# An antibody Fv against 3-aminobutyryl-CoA ammonia lyase, replacement by replacement

The surface this Fv covered on 3-aminobutyryl-CoA ammonia lyase from Acetoanaerobium sticklandii had three parts: a loop bearing a tyrosine and two glycines, a hydrophobic proline and phenylalanine patch, and a charged rim of strands and loops. Structures and binding changes alike came from computation on predicted interfaces, and none was measured.

Target: MKSVLKIRMSAHDAHYGGGLVDGARMLQLFGDVATELLIMNDGDEGLFKAYDMVEFMAPVFAGDYIEVEGSITEQGNTSRKMIFEARKVIVPRTDINDSACDVLETPIVVCRASGTCVVPKDKQRK

Starting Fv: VH: QITLKESGPTLVKPTQTLTLTCTVSGFSVINAYINWIRQPPGKALEWLGVIIEGGRTHYNAAFMSRLTITKDNSKNQVVLTMNNMDPVDTATYYCARMTYLSGTLALDYWGQGTLVTVSS VL: DIQMTQSPSSLSASVGDRVTITCKASQDIKSHLAWYQQKPGKAPKLLIYDASTRYTGVPDRFSGSGYGTDFTFTISSLQPEDIATYFCQQGYEIYLTFGQGTKLEIK

Predicted starting complex, target first:
Amino acid sequence: MKSVLKIRMSAHDAHYGGGLVDGARMLQLFGDVATELLIMNDGDEGLFKAYDMVEFMAPVFAGDYIEVEGSITEQGNTSRKMIFEARKVIVPRTDINDSACDVLETPIVVCRASGTCVVPKDKQRK
Amino acid sequence: QITLKESGPTLVKPTQTLTLTCTVSGFSVINAYINWIRQPPGKALEWLGVIIEGGRTHYNAAFMSRLTITKDNSKNQVVLTMNNMDPVDTATYYCARMTYLSGTLALDYWGQGTLVTVSS
Amino acid sequence: DIQMTQSPSSLSASVGDRVTITCKASQDIKSHLAWYQQKPGKAPKLLIYDASTRYTGVPDRFSGSGYGTDFTFTISSLQPEDIATYFCQQGYEIYLTFGQGTKLEIK
Repeated sequence: MKSVLKIRMSAHDAHYGGGLVDGARMLQLFGDVATELLIMNDGDEGLFKAYDMVEFMAPVFAGDYIEVEGSITEQGNTSRKMIFEARKVIVPRTDINDSACDVLETPIVVCRASGTCVVPKDKQRK
Repeated sequence: QITLKESGPTLVKPTQTLTLTCTVSGFSVINAYINWIRQPPGKALEWLGVIIEGGRTHYNAAFMSRLTITKDNSKNQVVLTMNNMDPVDTATYYCARMTYLSGTLALDYWGQGTLVTVSS
Repeated sequence: DIQMTQSPSSLSASVGDRVTITCKASQDIKSHLAWYQQKPGKAPKLLIYDASTRYTGVPDRFSGSGYGTDFTFTISSLQPEDIATYFCQQGYEIYLTFGQGTKLEIK
């Protein structure tokens, strides 16, 4: 069971000089993917309990298209362990002109994470 | 094994254009972040700019009017071009790989450096 | 741009001494600071990233601390091979800037 989200980074996402996007933006997107996984699996939005690991692997800039994927790796009574990956899939080519972009032949991994979500037994509907 | 190597050393006359080539081995330049940094004799490091994936560039504002950084993916090379050289531009020039370490942009591998002398 | 002010500009110490170098950023850069060692005639080498994390292969005597604007680099027990110039660098934004450097000599 997978959840996939694709989003274009806006100027509002860029918090640092040169259009650099805060790493926290990837974690927000992982939260959205995690919520979708819990809804699909349990019929409830659930709660994100904690991350075990977060690794920032490449910077993200305004104008980048990011594909975020998540999946459940373990199911306990109330716990759902998950893994997440964010990838850069389209990048601007501002060296060519203001509107040029490339679809990357190989997506660039920008962030990986793992964590645990919970759905209380009385809220599990599946 | 990761290496970067700058072309040269180079002697350039005032007003001429400097061209330096950084040849990279042990990784591909396609998605790499390659920076140029210079160090005038006895002075501090001065960041010039970076080329990143997709050929995008970011330049130090003090140099952006005369600075161009490009990639040649087939040769695994990055090229610095700097117009209108002046004796004050005499320095050791480095290419370096930028990496993203726990949210910090840092330079993990450096070339050995190449001396550029600007004089009549 | 973000200016990095480093002190002292030069320092003499004896083998075995604890050495401390400071770096101040002109604005909040959180923990996004790196430290480099540059020996005479050589390229800089990365020692510390993210204010306090040692890069691979860096000896335990090198350490860093700080957050926000004030950062400290420490050599716990100075060795003869540590003669070098040390630089801080902000990696908070894509436009990198370096401190002016601290030249370390052995008495």

Numbering is sequential along each chain rather than by an antibody scheme, and binder residues are marked VH or VL. Initially, CDR-L1 and CDR-L3 covered target Tyr16 to Gly18, the heavy-chain loops converged on target Pro59 and Phe61, and CDR-H2 reached the rim around target Asp64, Lys88 and Arg93. Each design was made from, and ranked against, the best so far, called the baseline.

## Around the Phe61 patch and the Tyr16 loop

Following VH Arg56 to Gly and VL Ile94 to Tyr, the complex showed greatly impaired predicted binding. The arginine had formed a salt bridge with target Asp64 and lain against target Phe61 and Pro92, while the isoleucine also met Phe61. The variant could not be placed reliably on the target, so neither replacement could be singled out.

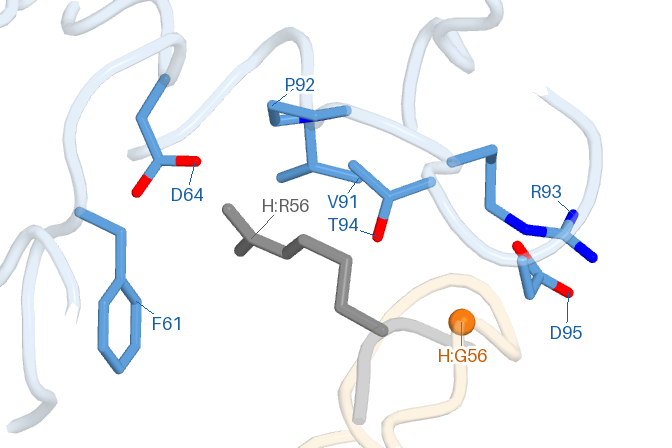
VH Arg56 to Gly near target Phe61, Asp64 and Pro92, with the old side chain gray, the new one orange and target residues blue. Only one of the repeated predictions is pictured each time, with dashes for its possible hydrogen bonds; the description keeps to bonds found in a majority of the models.

VL Lys30 to Glu was computed to be affinity-neutral, and the baseline stayed. Reversing the charge removed a salt bridge to target Asp22, but glutamate kept the hydrogen bond to target Tyr16 and added packing against it, perhaps an even trade.

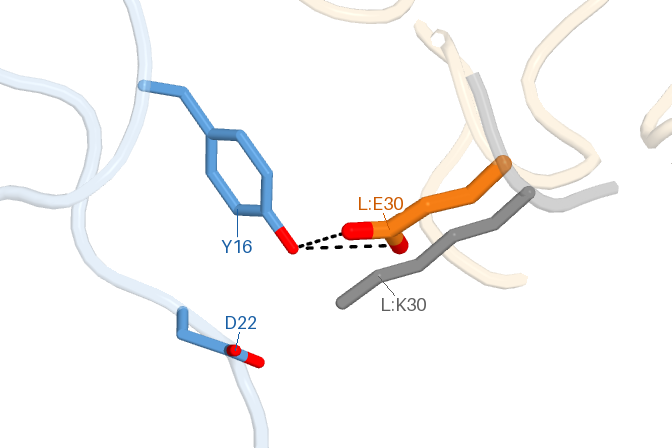
VL Lys30 to Glu beside target Tyr16 and Asp22.

Once VH Ile30 to Thr, VH Tyr33 to Val and VH Tyr100 to Phe were in the sequence, predicted affinity was lower. VH position 30 had no stable contact either way. The short valine lost target Phe61 and only grazed Pro59, while phenylalanine kept target Phe56, Ala58 and Pro59 but lost Met57. Thinner coverage of the patch may have contributed.

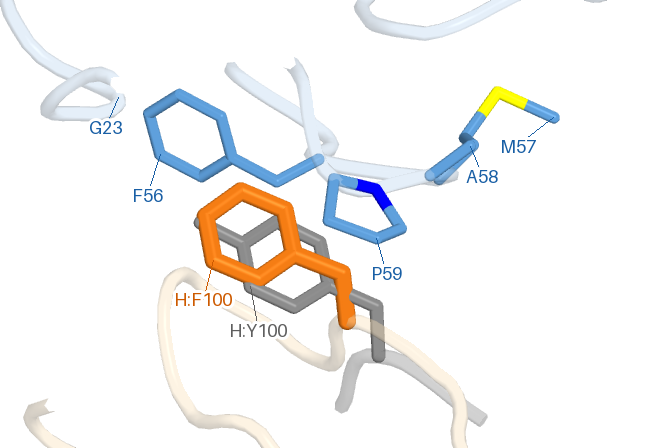
VH Tyr100 to Phe with target Phe56 through Pro59.

Following VH Gly55 to Asn, VL Glu93 to Asn and VL Tyr95 to Arg, modelled binding was essentially unchanged, and none was kept. VH Asn55 reached target Asp95, and VL Asn93 still met target Gly17. The arginine only brushed target Gly18, where tyrosine had covered both glycines, so gains and losses may have cancelled.

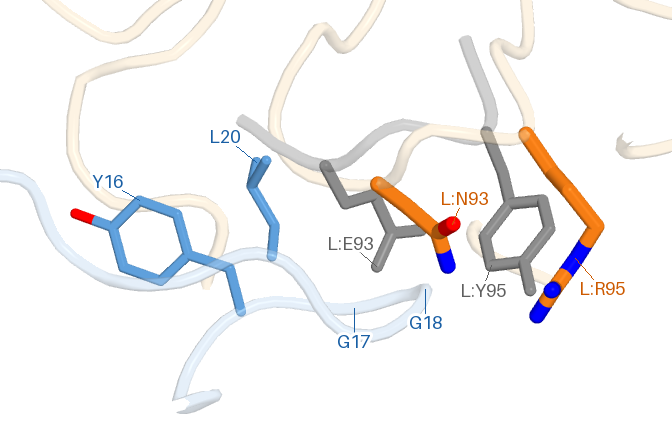
VL Glu93 to Asn and VL Tyr95 to Arg along target Tyr16 to Gly18.

VH Leu105 to Phe came out affinity-neutral in the prediction and was set aside. The ring kept target Pro59 and added Leu20, but VH Tyr100 lost target Phe56, and VL Lys30 lost its polar contacts.

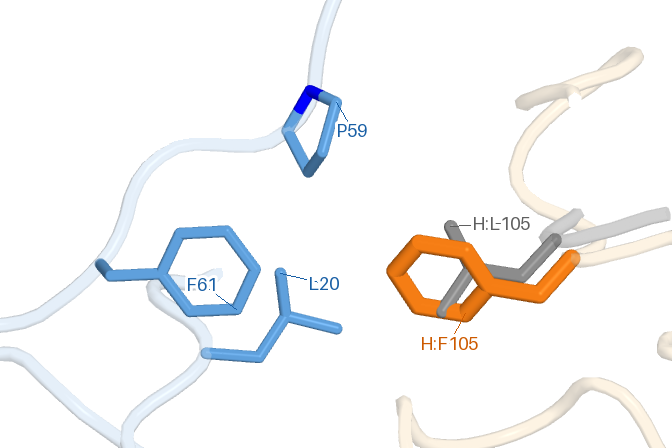
VH Leu105 to Phe near target Leu20 and Pro59.

With VH Tyr33 to Glu, VH Leu105 to Phe and VL Tyr92 to Leu in place, expected affinity was lower. The phenylalanine again reached target Leu20, and VL Leu92 still rested on target Tyr16. Glutamate lost target Phe61 and scarcely reached Pro59, suggesting that a carboxylate suited this nonpolar patch poorly.

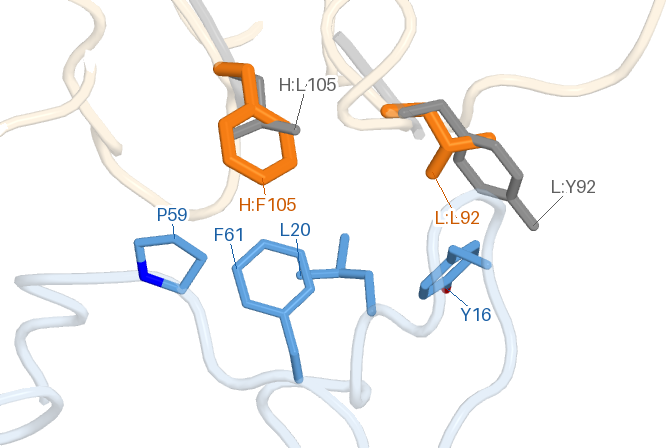
VH Leu105 to Phe and VL Tyr92 to Leu with target Tyr16, Leu20 and Pro59.

Following VH His58 to Phe, VL Lys30 to Glu and VL His32 to Lys, the complex showed improved predicted binding, and this design became the baseline. VH Phe58 spanned target Gly18 and Phe61, where histidine had met only Gly18. VL Glu30 again exchanged its salt bridge for packing on target Tyr16, joined by VL Lys32 from a position that had lacked stable contact. Since the glutamate alone had been neutral, the gain probably involved one or both of the other replacements.

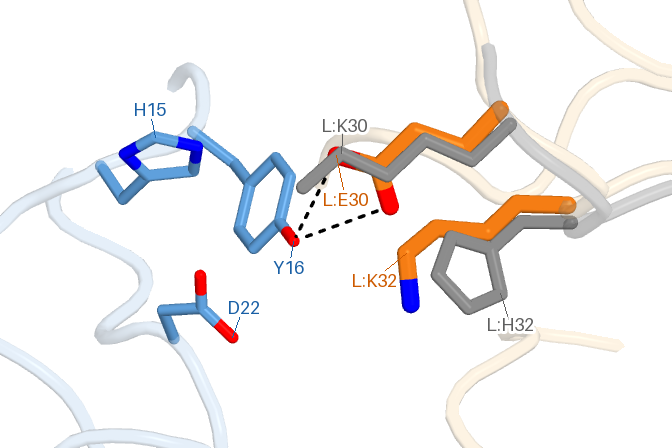
VL Lys30 to Glu and VL His32 to Lys near target His15, Tyr16 and Asp22.

VL Tyr92 to Phe with VL Glu93 to Leu was predicted to be affinity-reducing. The new side chains kept their respective partners, target Tyr16 and Gly17. However, VL Glu30 and VL Lys32 stopped packing against that tyrosine and VH Phe58 left target Gly18, so the cost may have been indirect.

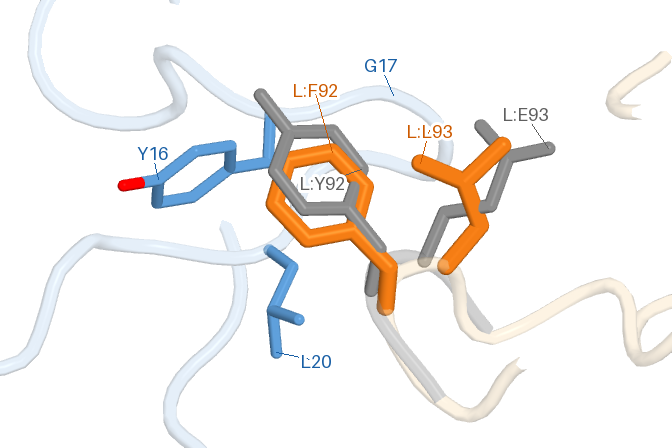
VL Tyr92 to Phe and VL Glu93 to Leu beside target Tyr16 and Gly17.

## CDR-H3 and the charged rim

With VH Tyr100 to Phe alone, computed affinity was about the same, and tyrosine stayed. Both rings lay against target Phe56, Ala58 and Pro59, which suggested that the hydroxyl contributed little.

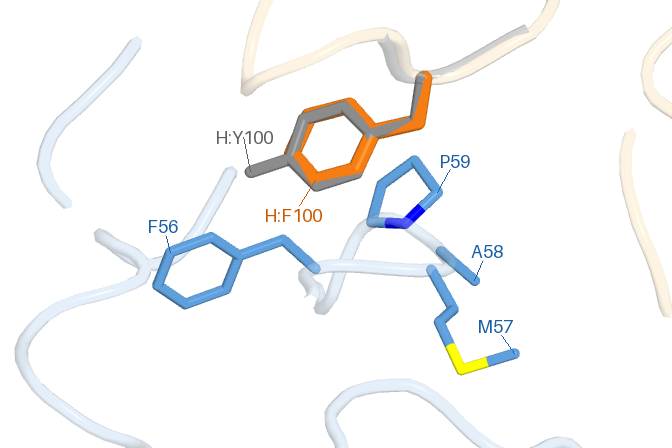
VH Tyr100 to Phe beside target Phe56, Ala58 and Pro59.

Following VH Glu53 to Asp and VL Tyr92 to Leu, predicted binding improved slightly, and both entered the baseline. The shorter acid kept the salt bridge to target Lys88 and the contact with Ile108 while sitting farther from target Asp64, possibly easing repulsion. Leucine took over the packing against target Tyr16. Either replacement could have supplied the small gain.

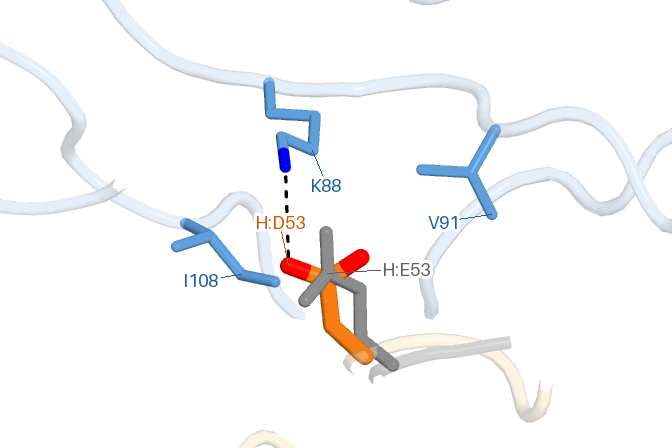
VH Glu53 to Asp near target Lys88 and Ile108.

VH Gly55 to Asn was modelled as slightly affinity-enhancing and was carried forward. Glycine had only skimmed target Arg93 and Asp95, whereas asparagine rested against Asp95 and hydrogen-bonded to it. An amide donor suits a carboxylate, which likely explained the gain, although VH Arg56 left target Phe61 and VH Asp53 now sat close to target Asp64.

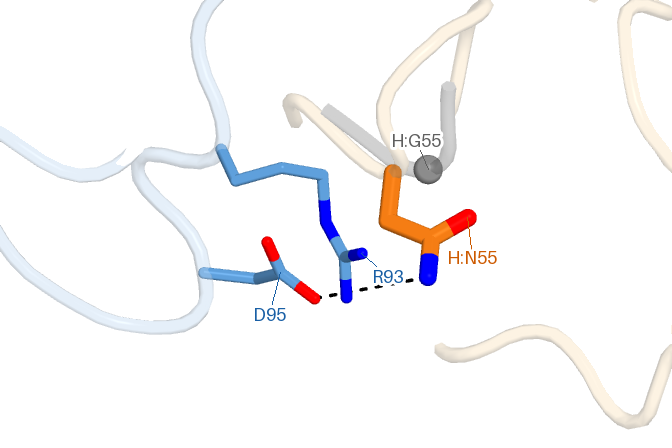
VH Gly55 to Asn with target Arg93 and Asp95.

Once VH Asp53 to Glu, VH Phe58 to His and VH Tyr100 to Phe were introduced, predicted affinity was lower. The contacts did not explain this: all three positions kept their partners, and histidine even added a hydrogen bond to the backbone of target Gly18.

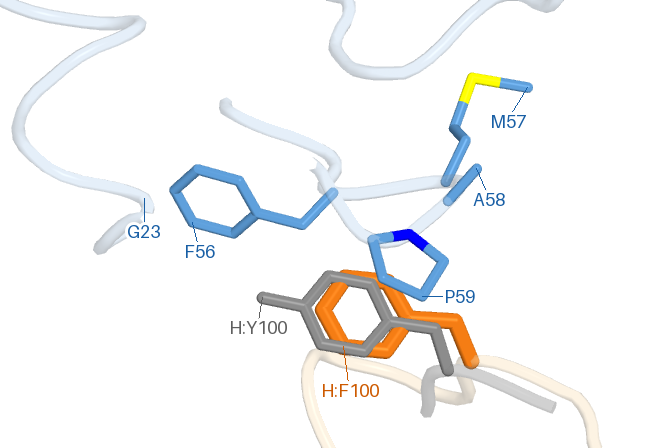
VH Tyr100 to Phe near target Gly23 and Phe56 through Pro59.

Following VH Tyr33 to Leu and VH Asp53 to Glu, the complex showed roughly unchanged modelled binding, and the baseline stood. Glutamate preserved the salt bridge to target Lys88. Leucine lost target Phe61 but held Pro59, which VH Leu105 now also contacted, so an aromatic ring seemed dispensable at VH position 33.

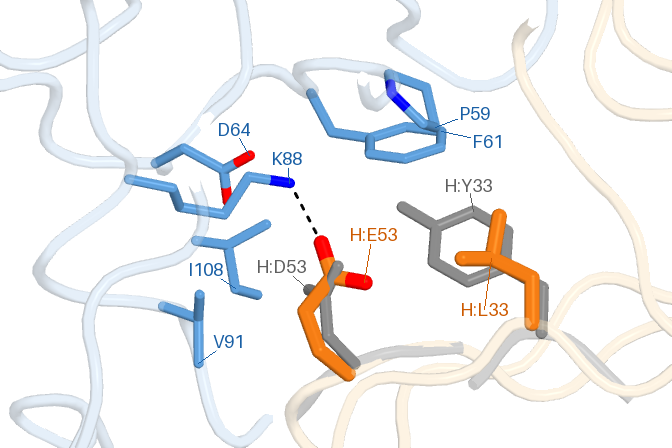
VH Tyr33 to Leu and VH Asp53 to Glu with target Pro59, Phe61 and Lys88.

The combination of VH Tyr33 to Glu, VH Asp53 to Glu and VL Glu30 to Arg was computed to be affinity-reducing. VH Glu53 still paired with target Lys88, and the arginine hydrogen-bonded to target Tyr16 and bridged to Asp22, though it no longer packed against the tyrosine. VH Glu33 met only target Pro59, just as leucine had, hinting that charge on the patch mattered more than the lost Phe61 contact.

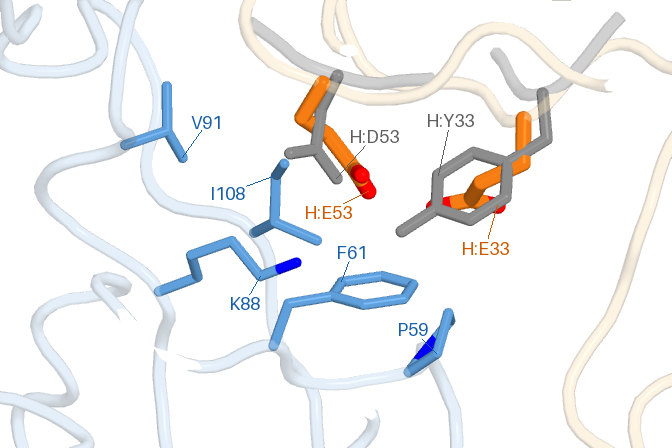
VH Tyr33 to Glu and VH Asp53 to Glu with target Pro59, Phe61 and Lys88.

With VH Asp53 to Glu and VH Asp108 to Glu in the sequence, expected affinity was about level, and neither was kept. VH position 108 made no lasting contact, and either acid at VH position 53 paired with target Lys88. This tolerance, with the neutral VH Phe100, pointed to VH Phe58 to His as the likeliest cause of that earlier triple replacement's decline.

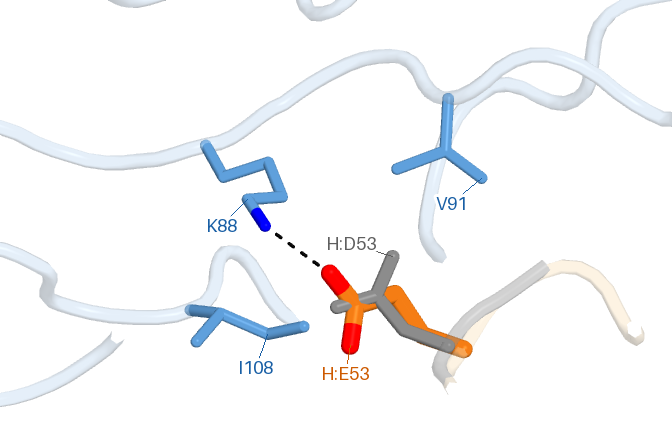
VH Asp53 to Glu beside target Lys88, Val91 and Ile108.

## CDR-L3 and its partners across the site

Following VH Leu105 to Asn, VL Glu30 to Leu and VL Ile94 to Gly, predicted binding was severely impaired. VH position 105 remained marginal, while VL Leu30 lost the hydrogen bond and most of the contact with target Tyr16. Glycine kept a backbone hydrogen bond to target Gly17 but had no side chain for target Phe61. Contacts with target Ile108 also vanished, suggesting a wider loosening.

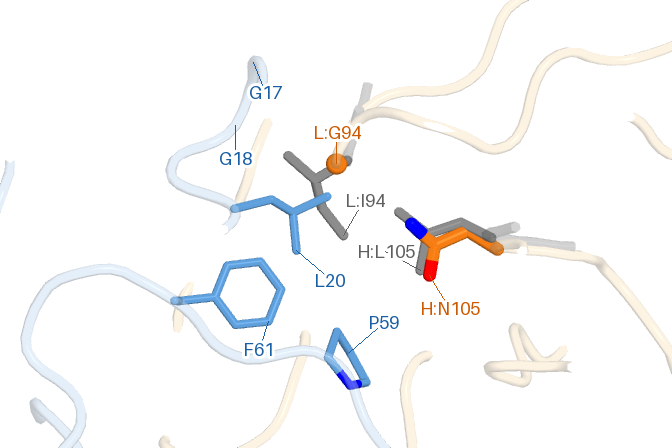
VL Ile94 to Gly and VH Leu105 to Asn with target Gly17, Pro59 and Phe61.

VH Asn55 to Arg, VL Glu93 to Leu and VL Ile94 to Thr together were predicted to be strongly affinity-reducing. Arginine gave up the hydrogen bond to target Asp95 and brought positive charge near target Arg93, which lost its bond to the VH Gly54 backbone. Leucine shifted from target Gly17 to Tyr16, and threonine kept target Phe61 but lost the backbone bond to Gly17. Both regions plausibly contributed.

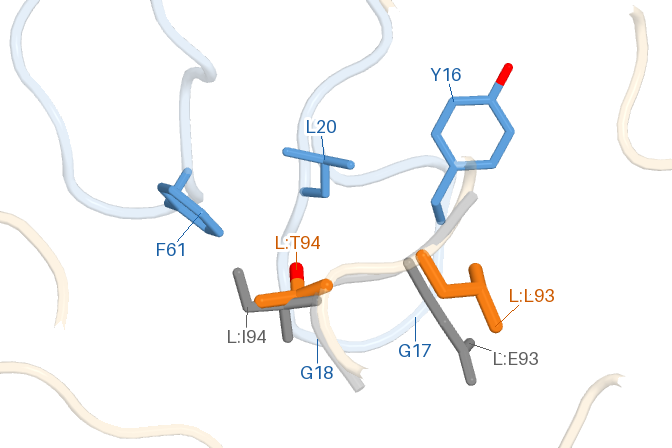
VL Glu93 to Leu and VL Ile94 to Thr near target Tyr16, Gly17 and Phe61.

Once VH Tyr100 to Val and VL Leu92 to Trp were in place, modelled affinity was lower. Valine held target Met57 through Pro59 but fell short of Phe56. Tryptophan still met target Tyr16, yet VL Glu30 lost its hold on that residue, perhaps crowded out by the larger ring.

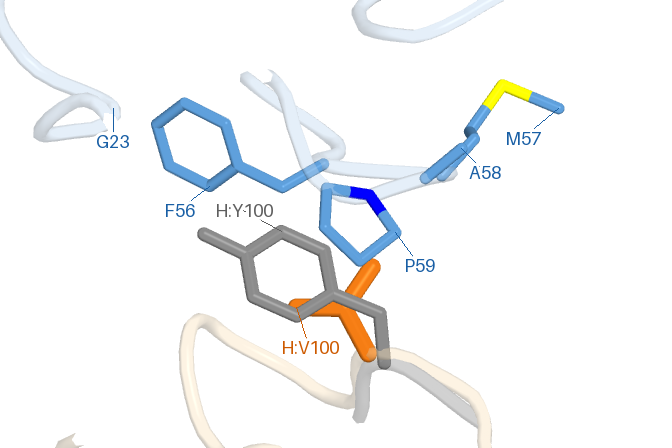
VH Tyr100 to Val with target Phe56 through Pro59.

Following VH Gly54 to Ser and VL Tyr95 to His, the complex showed impaired predicted binding. Serine kept the backbone bond to target Arg93 and added contact with Val91, but neighbouring VH Asn55 let go of target Asp95. Histidine lost target Gly17 and hardly reached Gly18. Because arginine at VL position 95 had shed similar contacts in a neutral design, the CDR-H2 disturbance was a reasonable, unproven suspect.

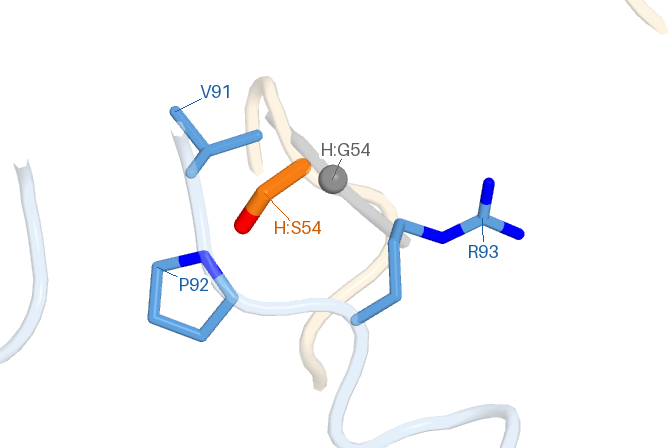
VH Gly54 to Ser beside target Val91, Pro92 and Arg93.

## The interface as a whole

The top-ranked variant carried VH Glu53 to Asp, VH Gly55 to Asn, VH His58 to Phe, VL Lys30 to Glu, VL His32 to Lys and VL Tyr92 to Leu. Its predicted binding was far better than that of the starting Fv, and its interface was modelled with confidence.

Top-ranked Fv: VH: QITLKESGPTLVKPTQTLTLTCTVSGFSVINAYINWIRQPPGKALEWLGVIIDGNRTFYNAAFMSRLTITKDNSKNQVVLTMNNMDPVDTATYYCARMTYLSGTLALDYWGQGTLVTVSS VL: DIQMTQSPSSLSASVGDRVTITCKASQDIESKLAWYQQKPGKAPKLLIYDASTRYTGVPDRFSGSGYGTDFTFTISSLQPEDIATYFCQQGLEIYLTFGQGTKLEIK

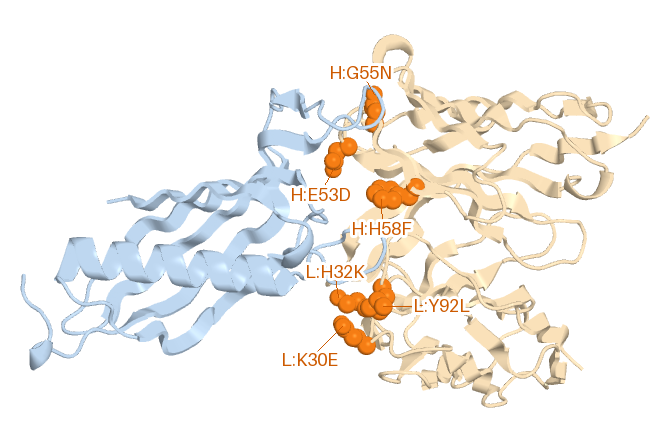
The whole final complex, with the target pale blue, the binder pale orange and side chains that differ from the start as orange spheres.

On the target's Pro59 and Phe61 patch, the predictions favored substantial hydrophobic side chains: Phe at VH 58, Tyr or Leu at VH 33, Tyr or Phe at VH 100, and Ile at VL 94. Every design that replaced that isoleucine fared far worse, though always alongside other replacements. Around target Tyr16, they favored VL Glu30, VL Lys32 and VL Leu92 in combination.

On the rim, they favored an acid at VH 53 for target Lys88, Gly at VH 54 with its backbone bond to target Arg93, Asn at VH 55 for target Asp95, and Arg at VH 56 for target Asp64. The choices to avoid, all inferred from combined replacements, were an acid or a short valine at VH 33, positive charge at VH 55, glycine at VH 56, valine at VH 100, leucine at VL 93 and a bulky tryptophan at VL 92.